# Designing a minibinder against a Uma2 family endonuclease

The target is a Uma2 family endonuclease from Cyanophyceae.

Target sequence: MGSLVLICLNNPVRLNDNSEPEPDLALVVPDPLYYEECHPTPSEVYLIIEVADTTLRTDLGIKATIYALSGIADYWVLDVCDRQLHVFREPSQDGYQSIAVLGDDASISPLQFPDVSFMVRDMLRPLVTN

Starting binder sequence: MALMKREMAKFRREIEQSAKDGMDITADMANLESMEADLQEIKDSNLSAEDKQNKLILLMIVFIDAKKIWMRRKNQ

Predicted starting complex, target first:
Amino acid sequence: MGSLVLICLNNPVRLNDNSEPEPDLALVVPDPLYYEECHPTPSEVYLIIEVADTTLRTDLGIKATIYALSGIADYWVLDVCDRQLHVFREPSQDGYQSIAVLGDDASISPLQFPDVSFMVRDMLRPLVTN
Amino acid sequence: MALMKREMAKFRREIEQSAKDGMDITADMANLESMEADLQEIKDSNLSAEDKQNKLILLMIVFIDAKKIWMRRKNQ
């Protein structure tokens, strides 16, 4: 039952007529024209992932607010410095109502794909071991 | 697969240009070559299309991190 998703790297997502951010990675509903005519809308977005090195404050702050107001159901911010994944879910007019922080020994599934599991450490550079 | 291969080729050209501008790219190039090998391993595997896509998502995340590290160093 797994559907293939379309993966977008640094491509615009159309939150509304005046807001089209370019998330680092987005998993979206497949489109035969690869969104050539129109960028994905919030209802077409399964997951947005931001990889935060120097942008963590913005990714956890104003970006999270904007995505929540637009109805993005599943938003991840990977903090590569602290090796944590911030998971934002349940968007509302007051922001995301579910916020979790996972360490690198934890795993997570995208909201729409509960049978797919990723280890947080597999999203991060390996720790030096010699 | 085609998207990741194209993005890696673009990044390779960017890294090589930064070396012409005086940047030490030894680590960046080694990391990129490792990621290219990982991509080929996914492509050649007998995994299902869904499992290949899941591994590709992880590789894309690591690739994004590598680009940001390189860009931060370039801008120093």

All structures and binding outcomes here are computed predictions, not measurements.

## The binding face of helix 3

The likely effect of changing binder isoleucine 57 to tryptophan and isoleucine 69 to glutamine is much weaker binding. Ile57 rests against target Ile7, Leu27 and Phe118; tryptophan loses Leu27 and reaches others, including Ile49 and Trp76. At binder position 69, a hydrogen bond replaces packing against target Arg125. The large ring may fit poorly, although either change could be responsible. The starting design remains the parent sequence.

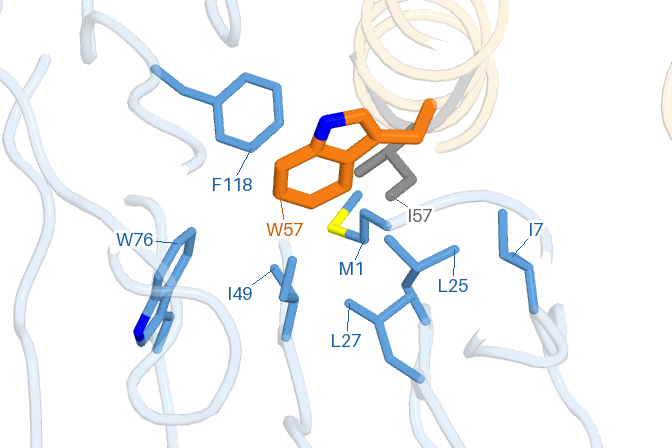
Isoleucine 57 (gray) to tryptophan (orange), with target residues including Ile7, Leu27 and Phe118 in blue. Dashes in these pictures mark polar contacts in a single prediction; some don't hold up in repeat predictions, and the text doesn't count them.

When introduced into this binder, glutamine 53 to glycine and arginine 72 to tyrosine impair predicted binding. Glycine gives up a hydrogen bond to the backbone of target Val5 and packing against Ile7. Tyrosine exchanges a salt bridge with target Asp53 for contact with Thr54. Both polar losses plausibly matter, and glycine also tends to destabilize helices.

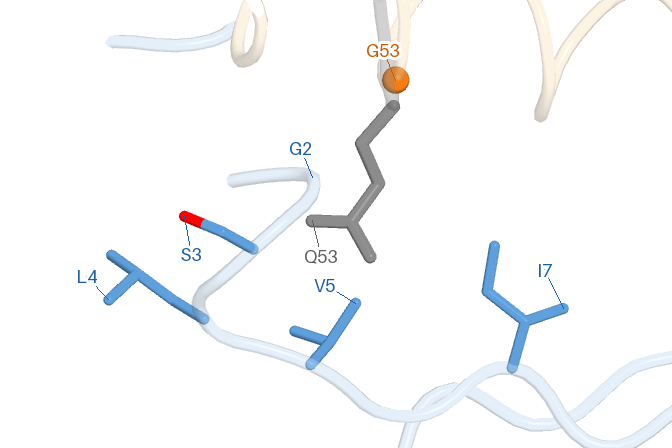
Glutamine 53 to glycine, with target Gly2, Val5 and Ile7.

As a result of changing alanine 49 to aspartate and lysine 68 to arginine, computed affinity decreases. Neither residue at position 49 makes a steady contact. Arg68 keeps lysine's salt bridge to target Asp24 and its hydrogen bond to the Val51 backbone, but packing against target Asp53 passes to binder Arg72. The broader arginine tip may suit this site less well, though a cost from aspartate cannot be excluded.

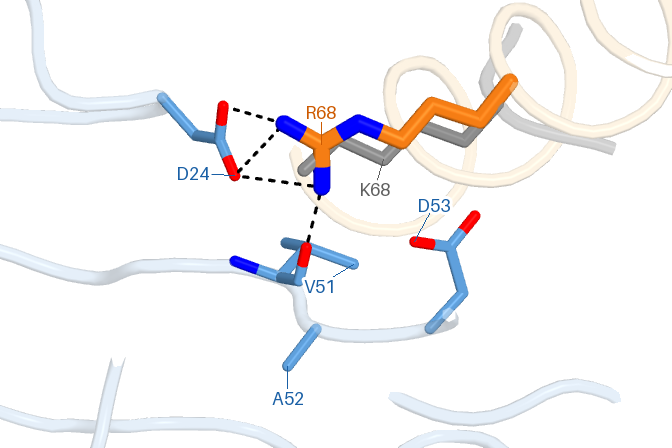
Lysine 68 to arginine, with target Asp24, Val51 and Asp53.

Compared with the parent sequence, changing glutamate 50 to threonine and glutamine 53 to isoleucine is predicted to reduce affinity sharply. Both new side chains pack against target Val116, but isoleucine cannot hydrogen bond to the Val5 backbone. Despite some gains elsewhere, binder Ile57, Ile61 and Asp65 lose contact with target Ile7, Leu25 and Val80, respectively, suggesting a less favorably seated helix.

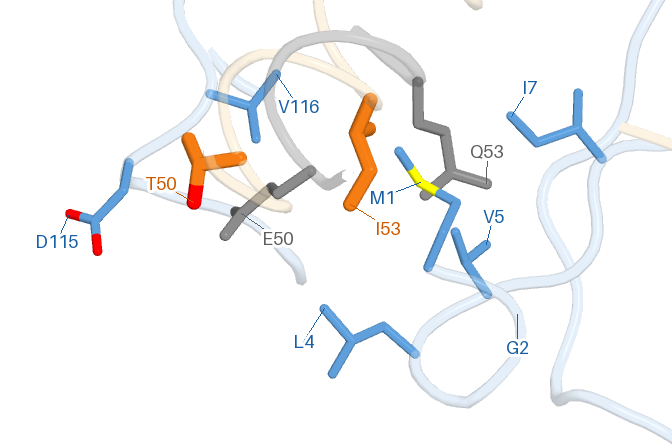
Glutamine 53 to isoleucine and glutamate 50 to threonine, with target Val5, Asp115 and Val116.

## Positions along helices 1 and 3

Modeling suggests that, upon changing methionine 4 to phenylalanine and methionine 60 to valine, the binder gains affinity. Position 4, in helix 1, has no steady contact in either model. Val60 keeps target Leu25 and trades Ile7 for Leu9. Binder Leu56 now covers target Ile7, while binder Phe63 replaces Ile64 against target Leu9. The shorter valine may let its neighbors settle onto these hydrophobic strands, but its effect is not isolated. Both changes enter the parent sequence.

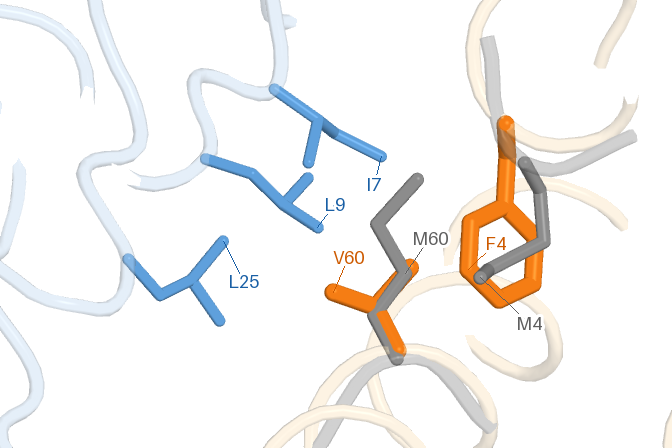
Methionine 60 to valine and methionine 4 to phenylalanine, with target Ile7, Leu9 and Leu25.

The likely effect of changing glutamine 53 to glutamate and aspartate 65 to glutamate is that binding stays about the same. Glu53 loses the hydrogen bonds to the backbone of target Ser3 and Val5. The longer Glu65 keeps target Val80, reaches Leu124 and Arg125, and hydrogen bonds to the latter's backbone. Gain and loss may cancel, and neither change is kept.

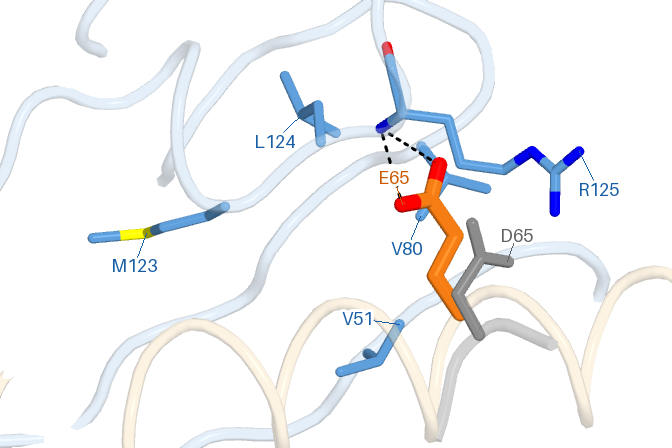
Aspartate 65 to glutamate, with target Val80, Leu124 and Arg125.

When introduced together, lysine 68 to tyrosine and isoleucine 69 to tryptophan severely impair predicted binding. Tyrosine hydrogen bonds to target Asp24 but forfeits the salt bridge and the bond to the Val51 backbone. Tryptophan lies against target Arg125, as isoleucine does. Removing a positive charge between target Asp24 and Asp53 is a plausible cause, though the added bulk may contribute.

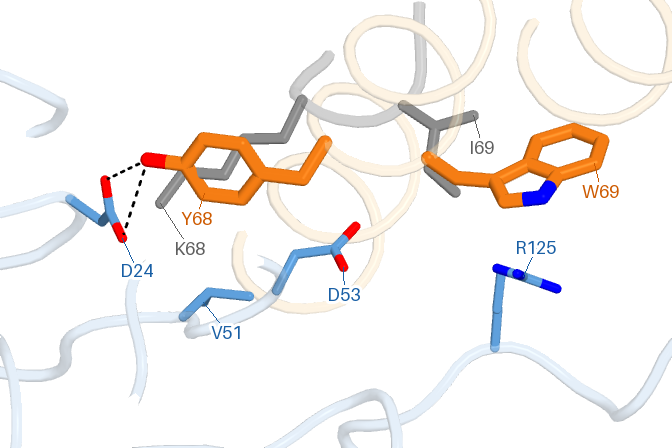
Lysine 68 to tyrosine and isoleucine 69 to tryptophan, with target Asp24, Val51, Asp53 and Arg125.

As a result of changing asparagine 54 to arginine and isoleucine 57 to leucine, modeled affinity decreases. Both positions keep their partners, with arginine adding target Val116 and leucine adding target Leu25. Elsewhere, binder Gln53 loses target Leu4, and binder Asp65 loses target Val80. The contacts offer no clear explanation, but they show that touching more residues locally need not improve a design.

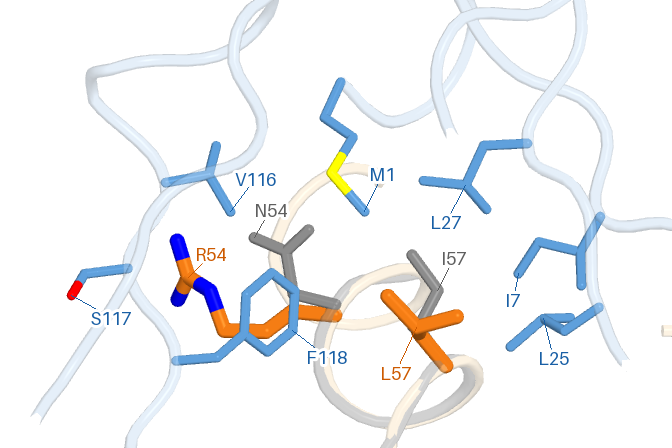
Isoleucine 57 to leucine and asparagine 54 to arginine, with target Leu25, Val116 and Phe118.

Compared with the parent sequence, changing arginine 6 to lysine and glutamate 14 to leucine is predicted to preserve affinity. Neither helix 1 position engages the target consistently before or after, which fits the outcome. The variant is set aside.

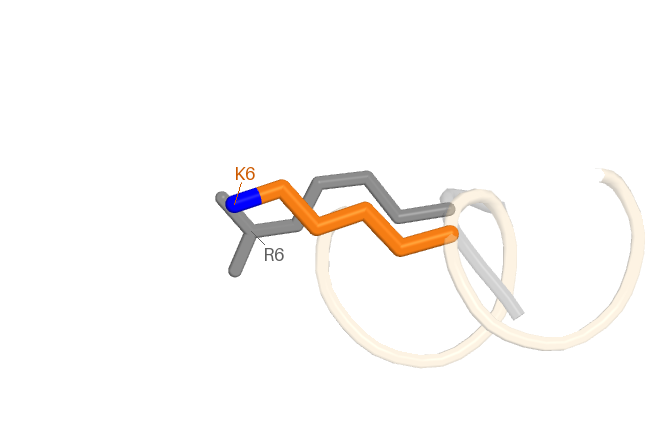
Arginine 6 to lysine, with no target residue near enough to show.

## Around the target's C-terminal loop and Leu9

Modeling suggests that, upon changing aspartate 65 to isoleucine and isoleucine 69 to arginine, the binder gains affinity. Ile65 keeps target Val80 and adds Leu127, placing a hydrophobic side chain between nonpolar partners. Arg69 leaves target Arg125 to lie against Leu127 and hydrogen bond to the Val128 backbone. In helix 2, binder Ala27 now meets target Val128 and Thr129, and its backbone bonds to Asn130. Together the changes appear to secure the target's C-terminal loop, and both enter the parent sequence.

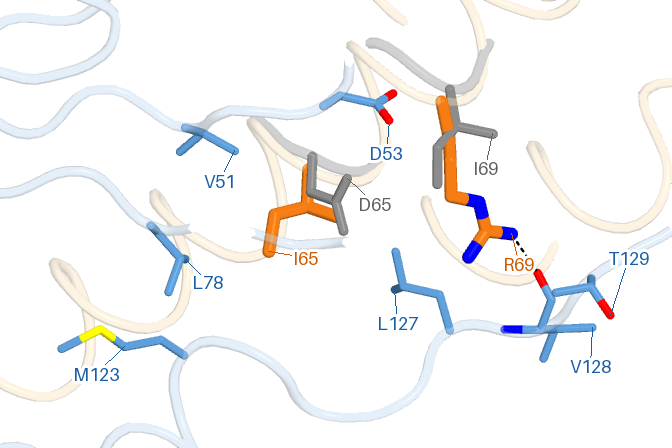
Aspartate 65 to isoleucine and isoleucine 69 to arginine, with target Leu127, Val128 and Thr129.

The likely effect of changing arginine 6 to phenylalanine and valine 62 to isoleucine is that binding gets neither stronger nor weaker. Position 6 stays off the interface. Ile62 retains target Arg125 and Leu127 and adds Met123 and Leu124, but this extra packing brings no evident benefit. The parent sequence stands.

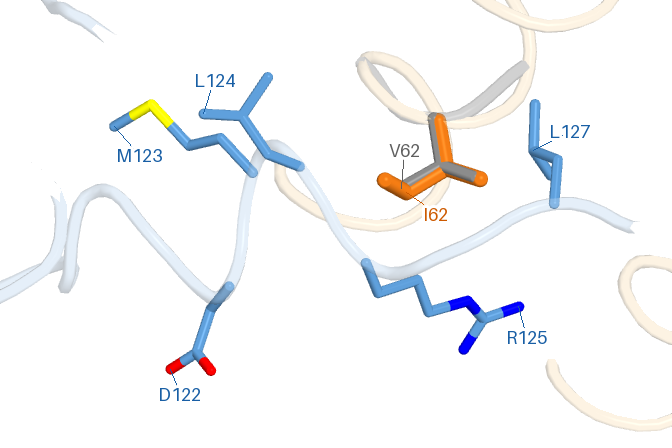
Valine 62 to isoleucine, with target Met123, Leu124, Arg125 and Leu127.

When introduced into this binder, glutamate 7 to asparagine and asparagine 31 to aspartate have little effect on predicted binding. Asn7 packs against target Leu9, which glutamate only grazes. Asp31, similar in shape to asparagine, preserves the packing against target Leu127 and Val128 and the hydrogen bond to the Val128 backbone. Binder Ala27 loses its bond to target Asn130. Neither change is adopted.

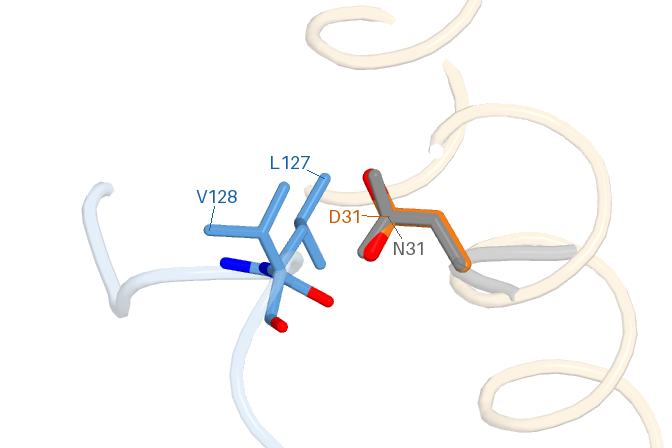
Asparagine 31 to aspartate, with target Leu127 and Val128.

With glutamate 7 changed to asparagine and serine 34 to alanine, computed affinity holds. Here both side chains at position 7 merely brush target Leu9, and alanine gives up only a marginal contact with target Arg125. Such glancing contacts seem to contribute little, and the parent sequence is unchanged.

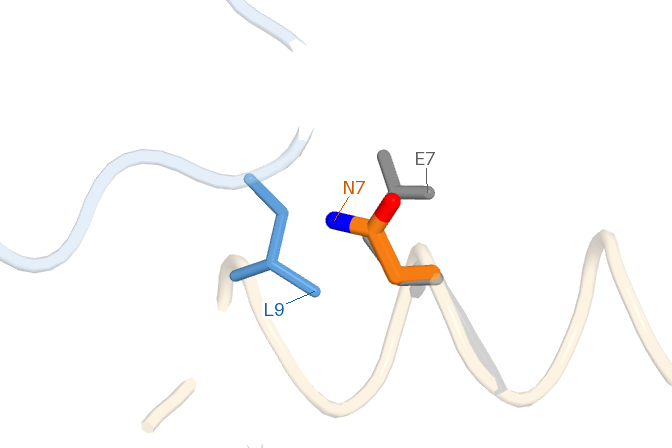
Glutamate 7 to asparagine, with target Leu9.

Compared with the parent sequence, changing glutamate 7 to asparagine and aspartate 38 to glutamate is predicted to preserve affinity. Position 7 remains at the fringe of target Leu9. Either acid at binder position 38 forms a salt bridge with target Arg125, whose flexibility probably accommodates the extra length. This variant is not carried forward.

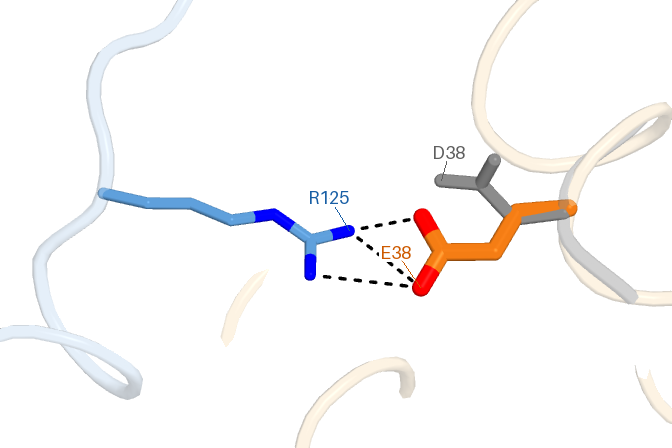
Aspartate 38 to glutamate, with target Arg125.

## Outlying positions and the patch at target Phe118

Modeling suggests that, upon changing arginine 6 to phenylalanine and methionine 23 to glutamate, the binder loses affinity. Neither position has a steady target contact before or after. Binder Phe4 loses a contact with target Leu9 present in the current parent sequence, while binder Arg72 gains packing against target Asp53. Because Phe6 is tolerated alongside Ile62, suspicion falls on an indirect effect of Glu23, in a binder loop, but the mechanism is unclear.

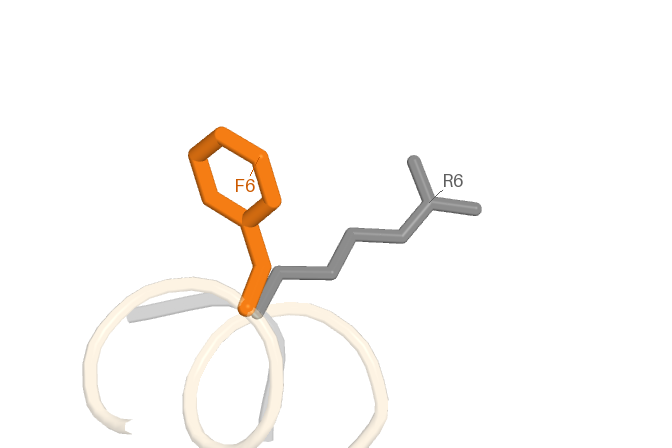
Arginine 6 to phenylalanine, with no target residue close enough to draw.

The likely effect of changing arginine 6 to phenylalanine and leucine 58 to isoleucine is essentially unchanged binding. Position 6 again has no partner. Ile58 keeps target Phe118 and Asp122 but loses Met123, which suggests some tolerance in side chain shape here. Neither change is kept.

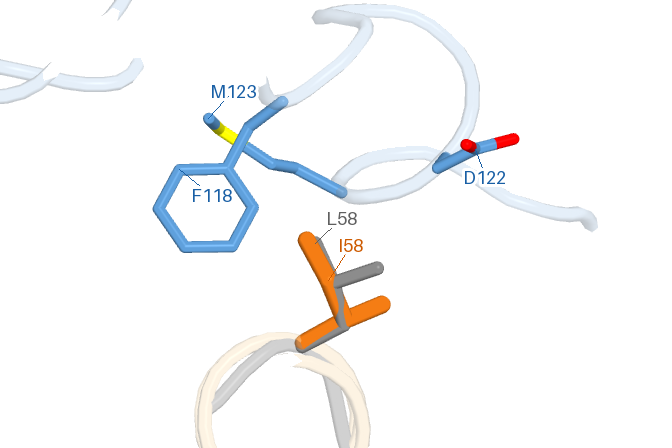
Leucine 58 to isoleucine, with target Phe118, Asp122 and Met123.

When introduced together, arginine 6 to phenylalanine and glutamate 33 to lysine leave predicted binding about the same. Neither position makes a lasting target contact, which may explain why even a charge reversal in helix 2 is tolerated. The parent sequence is retained.

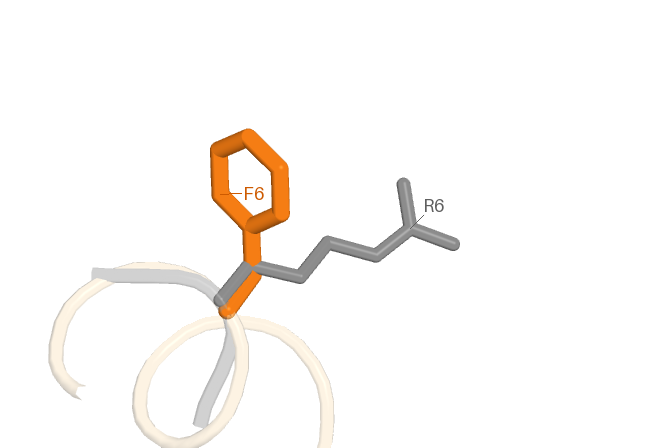
Arginine 6 to phenylalanine, with no target residue in drawing range.

## The interface as a whole

The best design carries methionine 4 to phenylalanine, methionine 60 to valine, aspartate 65 to isoleucine and isoleucine 69 to arginine. Its predicted binding is far better than that of the starting design, and its interface is modeled with confidence.

Final binder sequence: MALFKREMAKFRREIEQSAKDGMDITADMANLESMEADLQEIKDSNLSAEDKQNKLILLVIVFIIAKKRWMRRKNQ

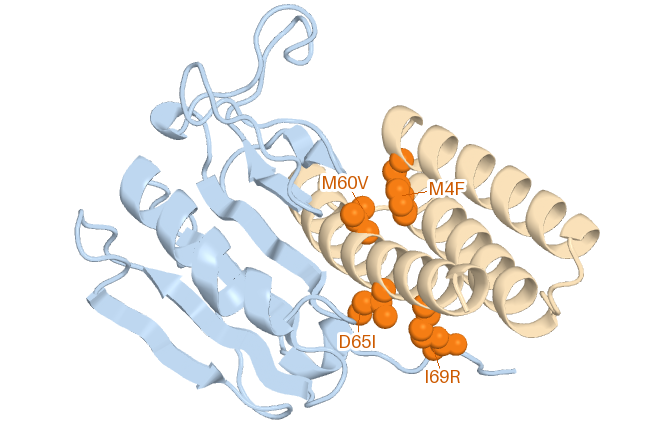
The final complex, with the target pale blue, the binder pale orange and the changed side chains as orange spheres.

The predictions favor a hydrophobic face on helix 3. Binder Leu56, Ile57, Val60, Ile61 and Phe63 cover the strand surface formed by target Ile7, Leu9, Leu25 and Leu27, joined by binder Phe4. Leucine or isoleucine at binder position 58 covers target Phe118.

They also favor polar anchors at both ends of that face: binder Gln53 hydrogen bonds to the target's N-terminal backbone, while binder Lys68 and Arg72 pair with target Asp24 and Asp53. For the target's C-terminal loop, the preferred combination is a hydrophobic Ile65 with a long, hydrogen-bonding Arg69, accompanied by Ala27, asparagine or aspartate at 31, an acid at 38, and valine or isoleucine at 62.

Because the changes come in pairs, the cautions are inferences. The predictions disfavor variants with tryptophan or leucine at binder position 57, glycine or isoleucine at 53, arginine or tyrosine at 68, tyrosine at 72, or glutamate at 23. Overall, they favor close-fitting hydrophobic side chains over added bulk, with the flanking hydrogen bonds and salt bridges intact.